# Side-chain changes in a minibinder against a bacterial FAD-binding oxidoreductase

A loop tryptophan, with a tyrosine beside it and a phenylalanine close by, is the most distinctive residue of this site on a bacterial FAD-binding oxidoreductase. The site also includes a second, partly hydrophobic loop and a helical surface bearing both nonpolar and charged side chains. The binder is a 70-residue miniprotein that presents two helices to it. All structures and binding outcomes here are computed, not measured.

Target sequence: MELADFKSDGCSLFVDGTFENPELWKECCIRHDIAYWRGGTEKEREKADLVFKSCIEKKTGNAELAELMYKAVRTGGEPYFPTWYRWGYGWSIGRGYRALSPAEEQMVKSKLREYERKFPDKGN

Starting binder sequence: QSKKEIREEYDALKEQFEENREKHLKRIEEEAAENLDEDDREEFAEEEKDKFNDMYDEMIEEIDEMAKRH

The two are predicted to dock like this:
Amino acid sequence: MELADFKSDGCSLFVDGTFENPELWKECCIRHDIAYWRGGTEKEREKADLVFKSCIEKKTGNAELAELMYKAVRTGGEPYFPTWYRWGYGWSIGRGYRALSPAEEQMVKSKLREYERKFPDKGN
Amino acid sequence: QSKKEIREEYDALKEQFEENREKHLKRIEEEAAENLDEDDREEFAEEEKDKFNDMYDEMIEEIDEMAKRH
């Protein structure tokens, strides 16, 4: 049937930043959530997780922390466990790594347009 | 930056992660209660909390090791 509305208030598994910079990597998490909400193939998940790692490293200057957080999303994000942070969480449980059809891609674009309209101060 | 200041930064990060852990453990219970019937709730919640805690324990331990290396 359908794709849930996209919602993200930041990181699903982590804090959004440090005590001194409490939203230091929140943007990295929101972008990662978009990919996870959308779902797709296993290769797309690998790419999304690597992009997340790179984003954390750029924000923090800390490759060890980026690797740590990357390992966590690789372990915690598999599509077959019914969590709110699983790969493909915008769709029903059981989708796995099925690629998006052209119609599903249009649904994703429409939902993201709605999200951006409601929250236009997001830095993109 | 002194070794003491670096250690304090990692200690503060650990505390933030621990507070976040408690928040997520509560959310796992809430999601199970809202989305699963009574027979499945306990199994899901316990299994997911165990996995989440194992992941978090490993992360906290690695942060400690990072602090010691500095």
């Amino acid at each position: 049937m359908e794709l849930a509305d996209f919602k993200s208030d930041g990181c699903s598994l982590f804090v959004d930043g440090t005590f001194e910079n409490p939203e230091l990597w929140k943007e990295c998490c929101i972008r990662h959530d978009i990919a996870y909400w959308r779902g797709g193939t296993e290769k797309e998940r690998e790419k999304a997780d690597l992009v997340f790692k790179s984003c954390i490293e750029k924000k923090t200057g800390n490759a060890e922390l980026a690797e740590l957080m990357y390992k966590a999303v690789r372990t915690g994000g598999e599509p077959y466990f019914p969590t709110w942070y699983r790969w493909g969480y915008g769709w029903s449980i059981g989708r796995g790594y099925r690629a998006l059809s052209p119609a599903e891609e249009q649904m994703v674009k429409s939902k993201l347009r709605e999200y951006e309209r409601k929250f236009p101060d997001k830095g993109n | 930056q002194s070794k003491k200041e670096i250690r304090e930064e990692y200690d503060a990060l650990k505390e933030q992660f621990e507070e976040n852990r408690e928040k997520h453990l509560k959310r796992i219970e809430e999601e199970a209660a809202e989305n699963l019937d009574e027979d499945d709730r306990e199994e899901f919640a316990e299994e997911e909390k165990d996995k989440f805690n194992d992941m978090y324990d490993e992360m906290i331990e690695e942060i400690d090791e990072m602090a010691k290396r500095h």

In the starting model, binder helix 1 runs from target F19, past L13, F14 and V15, to W84. Helix 2 returns from target F81 and Y85 toward A72, L68 and E64. Each trial mutates the running best, initially the starting binder, and is compared with it. Mutations always refer to the binder.

## Trial 1. M59S

The M59S variant's predicted affinity for the target decreases sharply. Binder M59, in helix 2, rests against target F14 and L68, whereas the serine variant cannot be placed reliably on the target. Serine is shorter and more polar than methionine, but without a dependable model the cause of the loss is unresolved. The starting binder remains the running best.

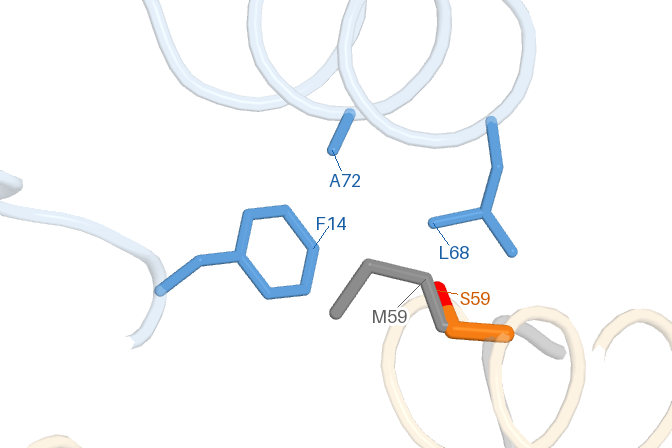
M59S beside target F14, L68 and A72, with the old side chain in gray, the new one in orange and target residues in blue. Dashes in these pictures mark polar contacts in a single prediction; the description keeps to bonds found in a majority of the models.

## Trial 2. E31T

Introduced into the binder, E31T gives a predicted affinity that is essentially conserved. Both glutamate and threonine at this helix 1 position lie against target W84, although binder E48 loses contact with target F81. The contact with the tryptophan apparently needs neither a negative charge nor a long side chain. The mutation is not carried forward.

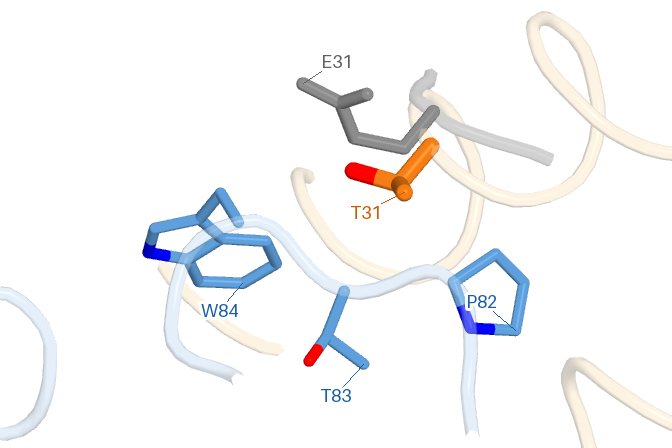
E31T with target P82, T83 and W84.

## Trial 3. E22K and M59S

If E22K and M59S are made together, binding to the target is predicted to be better. Binder position 22, in helix 1, has no persistent target contact before or after, and S59 keeps the contact with target L68 but not F14. Elsewhere, binder F17 trades target V15 for L68, and binder H24 reaches target Y85. Binder Q16 and N20 lose hydrogen bonds to the target backbone, though N20 now leans on target L13.

Since M59S alone is strongly unfavorable, E22K makes the difference in this background. The contacts do not explain how; altered charge balance within the acidic binder is one possibility. Both mutations enter the running best.

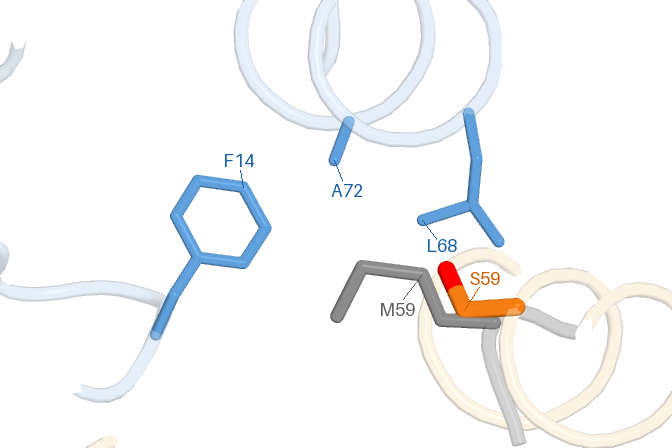
M59S with target F14, L68 and A72.

## Trial 4. A12Y

The binder carrying A12Y outperforms the running best in predicted binding. Alanine at this helix 1 position makes no lasting contact, whereas tyrosine lies against target T18 and F19. Nearby, binder E9 gains hydrogen bonds to the backbone of target F19 and E20. The ring probably fills space that a methyl group cannot reach and steadies this end of the helix against the loop. A12Y is carried forward.

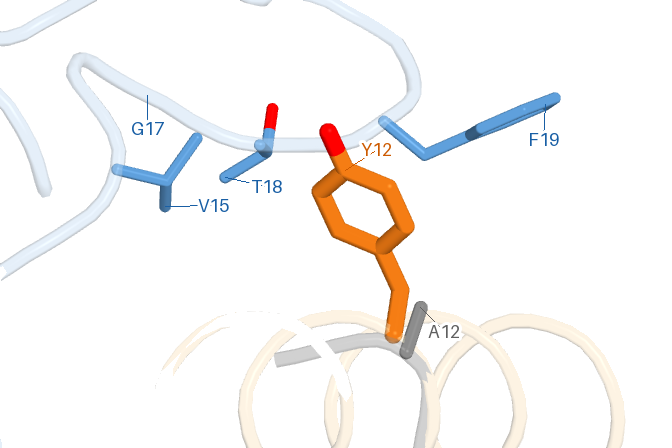
A12Y with target V15, G17, T18 and F19.

## Trial 5. F17W

As for F17W, the binder ends up binding worse in the prediction. Binder F17, in helix 1, contacts target F14 and L68; tryptophan keeps these and adds M69. Binder E62 also gains target L68, while binder N20 loses target L13. The larger ring may fit awkwardly among its present neighbors, shifting the helix even as it reaches farther. F17 is retained.

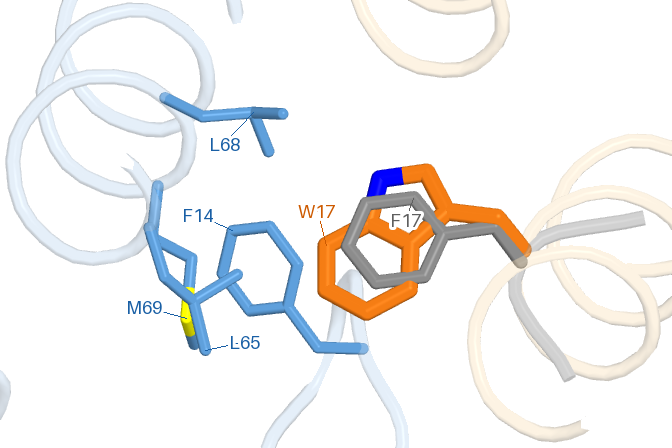
F17W with target F14, L65, L68 and M69.

## Trial 6. E62Q

Once E62Q is introduced, the design is predicted to be neither a tighter nor a weaker binder. Binder E62, in helix 2, forms a salt bridge with target K71, whereas neutral glutamine only grazes target L68 and K71. Binder N35 and L36 also lose contact with target P82. The salt bridge seems to contribute little, as is common where water competes for charged groups. The running best is unchanged.

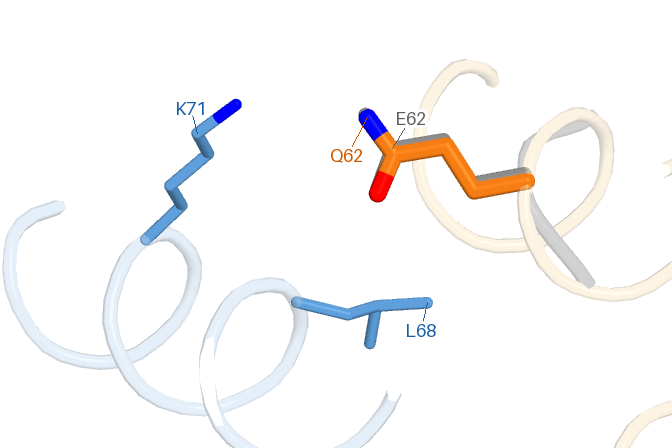
E62Q with target L68 and K71.

## Trial 7. E9H and F52I

With E9H and F52I, the computed affinity for the target decreases greatly, and no reliable bound arrangement emerges. In the running best, binder E9 contacts target F19 and hydrogen-bonds to the backbone of F19 and E20. Binder F52, in helix 2, sits among target L13, T75, G76 and Y85. Disrupting either the polar contacts or the aromatic packing could be responsible, and this trial cannot separate them. Neither mutation is kept.

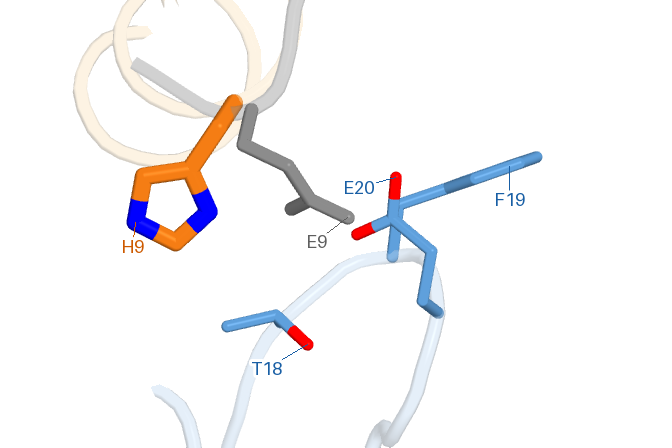
E9H with target T18, F19 and E20.

## Trial 8. Q16S and F17G

Introduced together, Q16S and F17G give a predicted affinity that is severely compromised. These helix 1 neighbors previously meet the target's central hydrophobic patch, Q16 at target V15 and F17 at target F14 and L68. The variant has no trustworthy bound model. Glycine removes the ring and tends to destabilize helices, a plausible cause, but the serine's share is unknown. Both mutations are discarded.

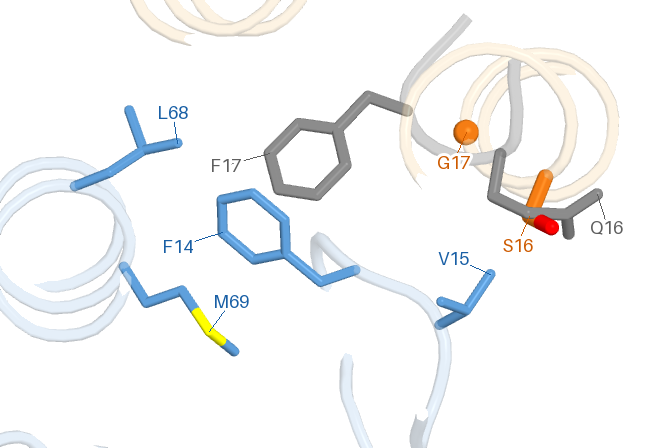
Q16S and F17G with target F14, V15, L68 and M69.

## Trial 9. Y12I and F52L

If Y12I and F52L are made, binding is expected to be far poorer. Binder Y12 previously covers target T18 and F19, and binder F52 meets target L13, T75, G76 and Y85; the variant's placement is too uncertain to assign contacts. Both replacements are hydrophobic, which suggests that ring size or shape matters at one or both positions. The running best keeps its aromatic residues.

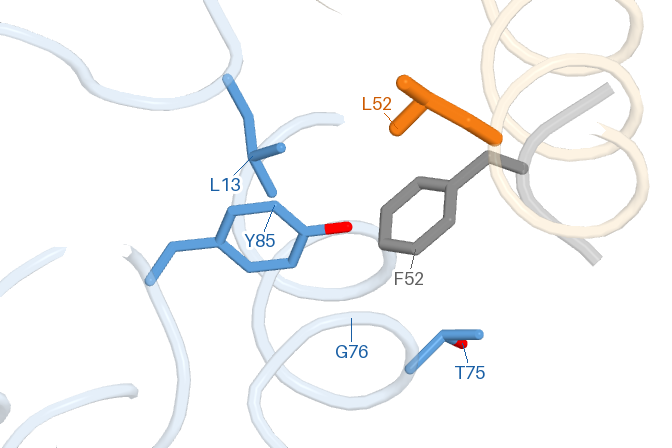
F52L with target L13, T75, G76 and Y85.

## Trial 10. M66V

The binder carrying M66V falls far short of the running best in predicted binding. Binder M66, near the end of helix 2, lies along target E64 and L65, and the valine variant yields no well-defined complex. Short, β-branched valine may lack methionine's reach and is also less suited to a helix, although no new contacts are available to test either idea. M66 stays.

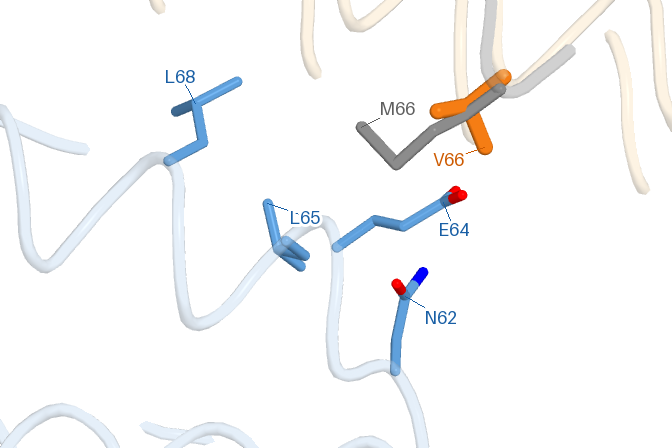
M66V with target N62, E64, L65 and L68.

## Trial 11. E48Y

As for E48Y, the binder is predicted to end up binding much worse. Binder E48, in helix 2, hydrogen-bonds to target Y85. Tyrosine also bonds to Y85 and adds contact with target F81 and T83. Binder H24 gains a hydrogen bond to target Y85, and binder F44 reaches target P82.

However, binder N35 and L36 lose target P82, and binder N20 loses its hydrogen bond to the target F14 backbone. The bulky ring may change how the binder sits, though the contacts do not clearly account for so large a loss. E48 is retained.

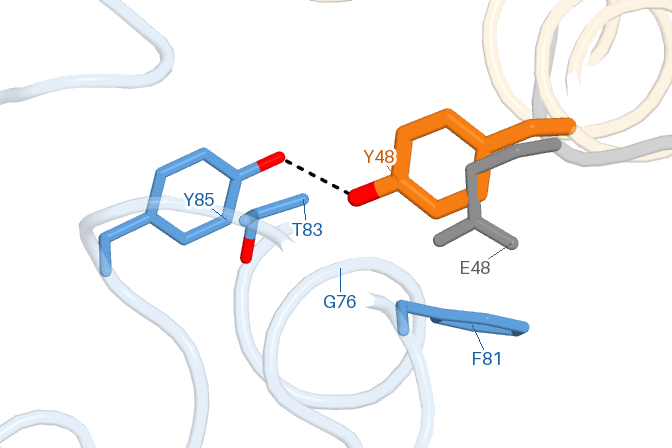
E48Y with target G76, F81, T83 and Y85.

## Trial 12. E9H

Once E9H is introduced alone, the design becomes a much weaker binder in the prediction. Histidine, early in helix 1, touches target T18 but loses the glutamate's packing against target F19 and its hydrogen bonds to the F19 and E20 backbone. A carboxylate is a good acceptor for backbone amides, which apparently outweighs any repulsion from target E20. E9H could by itself explain trial 7, leaving the effect of F52I unknown. E9 stays.

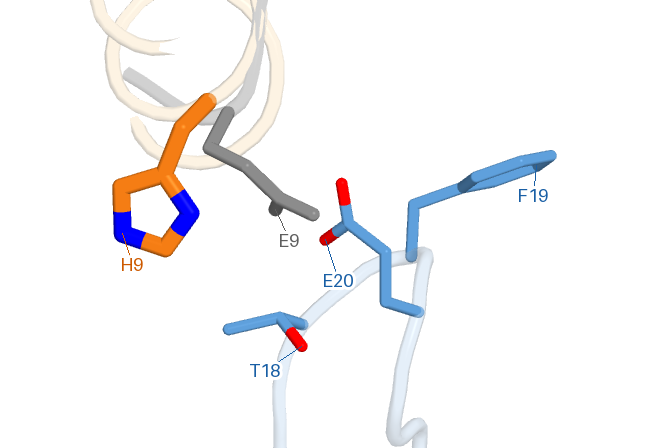
E9H beside target T18, F19 and E20.

## Trial 13. N20M and E31I

With N20M and E31I, the modelled affinity decreases steeply, and the binder has no dependable position on the target. Binder N20 previously contacts target L13 and F14 and hydrogen-bonds to the F14 backbone, while binder E31 lies against target W84. Methionine cannot reproduce the amide's hydrogen bonding, and position 31 tolerates threonine in trial 2. N20M is therefore the likelier cause, but neither mutation is isolated. Neither is carried forward.

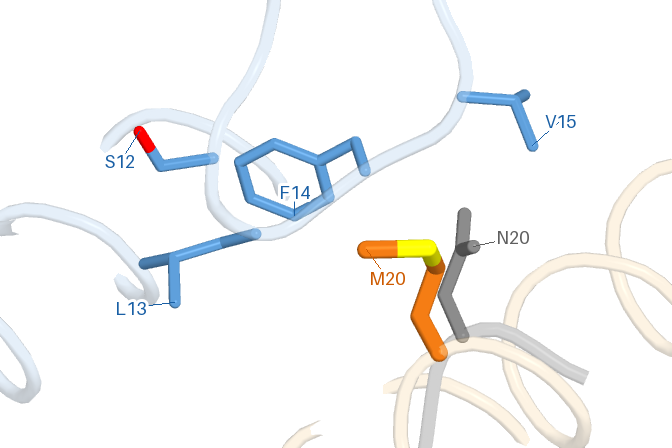
N20M with target S12, L13, F14 and V15.

## Trial 14. R27Y

Introduced into the binder, R27Y gives a computed affinity that is heavily compromised. Binder R27, in helix 1, rests on target W84. Tyrosine keeps that contact, adds target T83 and hydrogen-bonds to the W84 backbone. New contacts also form with target S12 and F81, but binder I28 and E31 lose W84, and binder E48 loses its hydrogen bond to target Y85. The ring seems to gain its contacts at the expense of the surrounding fit. R27 is retained.

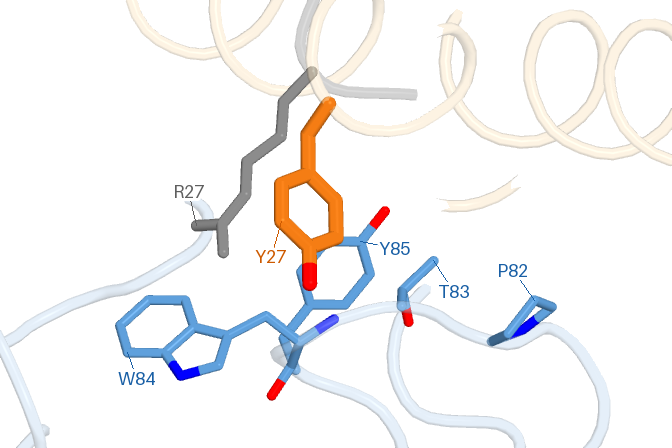
R27Y with target P82, T83, W84 and Y85.

## Trial 15. Q16G

If Q16G is made, binding to the target is expected to be better. Binder Q16 presses against target V15, which glycine only brushes. Binder E9, E48 and M55 gain packing against target T18, Y85 and L13, respectively, while binder N20 loses its hydrogen bond to the target F14 backbone.

Removing the side chain may let the binder settle closer, outweighing glycine's usual cost in a helix. The result points toward F17G as the problem in trial 8, and suggests that losing the N20 hydrogen bond would not alone explain trial 13. Q16G joins the running best.

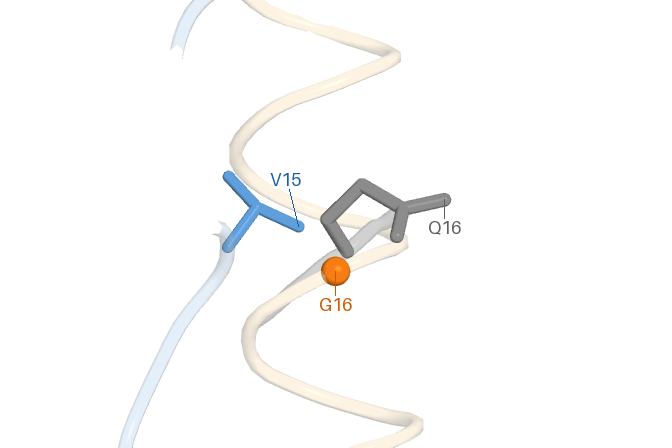
Q16G with target V15.

## Trial 16. F17W

The binder now carrying F17W roughly matches the running best in predicted binding. Phenylalanine contacts target F14 and L68, whereas tryptophan contacts target F14, V15 and M69. Binder E9 loses target T18, and binder M55 loses target L13. The only sequence difference from trial 5 is Q16G, so the neighboring glycine may give the larger ring room near V15. With no gain, F17 stays.

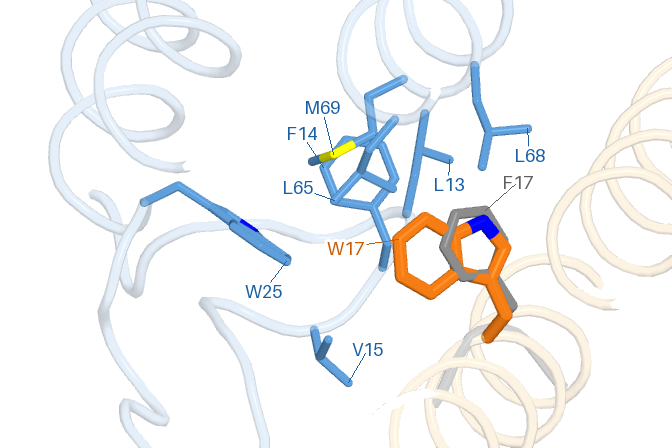
F17W with target L13, F14, V15, W25, L65, L68 and M69.

## Trial 17. E61A

As for E61A, the binder is predicted to bind about as well as before. Neither side chain at this helix 2 position makes a sustained target contact, which fits the neutral outcome. Binder E5 comes near the similarly charged target E20 without evident cost. The mutation is not kept.

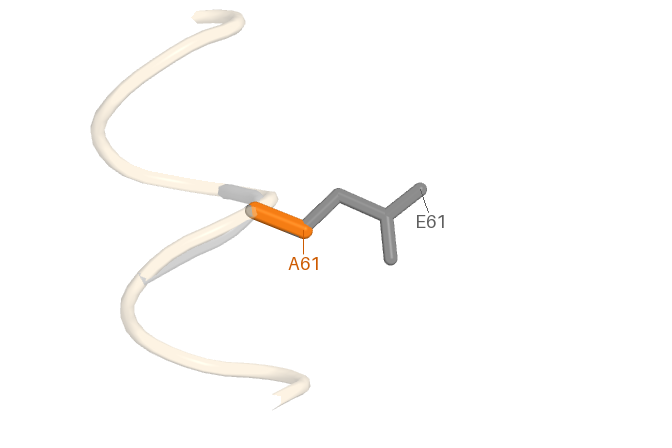
E61A, with no target residue close enough to be drawn.

## Trial 18. F17W and E62T

Once F17W and E62T are introduced, modelled binding becomes neither appreciably tighter nor weaker. Binder W17 again meets target F14, V15 and M69, while T62 exchanges the salt bridge to target K71 for contact with target E64 and L68. Binder E48 and M55 lose packing against target Y85 and L13, respectively. Comparison with trial 16 suggests that E62T has little effect, in agreement with E62Q. The running best is unchanged.

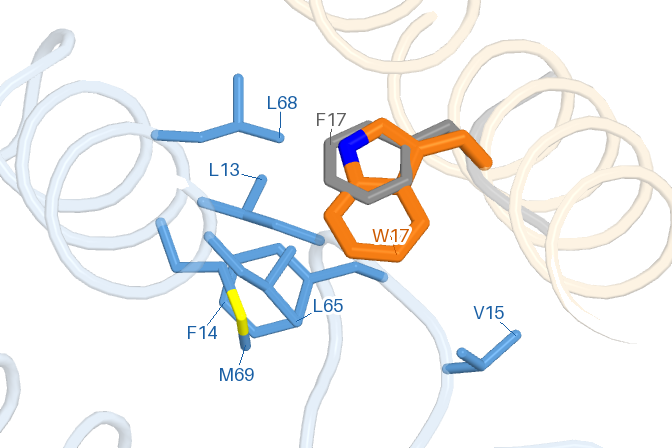
F17W with target L13, F14, V15, L65, L68 and M69.

## The best design and what the target favors

The overall best design comes from trial 15 and carries A12Y, Q16G, E22K and M59S. It is predicted to bind far better than the starting binder, and its interface is modelled with confidence.

Final binder sequence: QSKKEIREEYDYLKEGFEENRKKHLKRIEEEAAENLDEDDREEFAEEEKDKFNDMYDESIEEIDEMAKRH

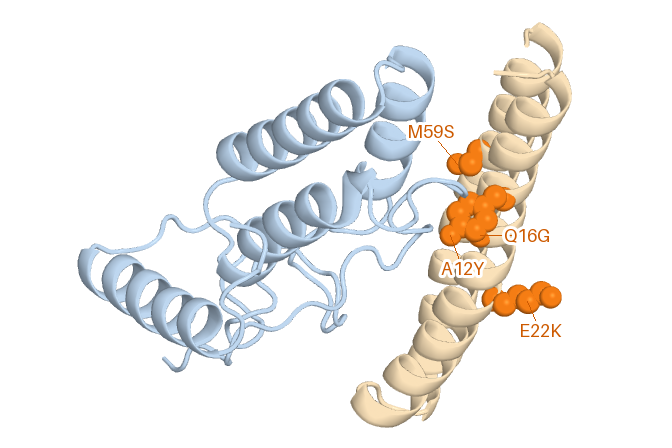
The whole final complex, with the target in pale blue, the binder in pale orange and side chains that differ from the start as orange spheres.

Along the target loop from V15 to E20, the predictions favor a glutamate at binder position 9 to accept backbone hydrogen bonds, a tyrosine at 12 to cover target T18 and F19, and glycine over glutamine at 16. Against target F14 and L68, phenylalanine suffices at binder position 17, and tryptophan is at best equivalent.

Around target W84, they favor preserving the arrangement of binder H24, R27, I28 and E31, with binder E48 hydrogen-bonded to target Y85. Methionine is preferred to valine at binder position 66. Binder N20 and F52, both against target L13, appear worth keeping, although the evidence comes only from paired mutations. Serine at binder position 59 is favored only alongside K22, while positions 31, 61 and 62 tolerate the single substitutions tried.

The predictions disfavor histidine at binder position 9, tyrosine at 27 or 48, and paired changes that remove interface aromatic rings. They reward added bulk where it appears to fill open space, but not where new contacts displace the existing fit around the target's aromatic loop.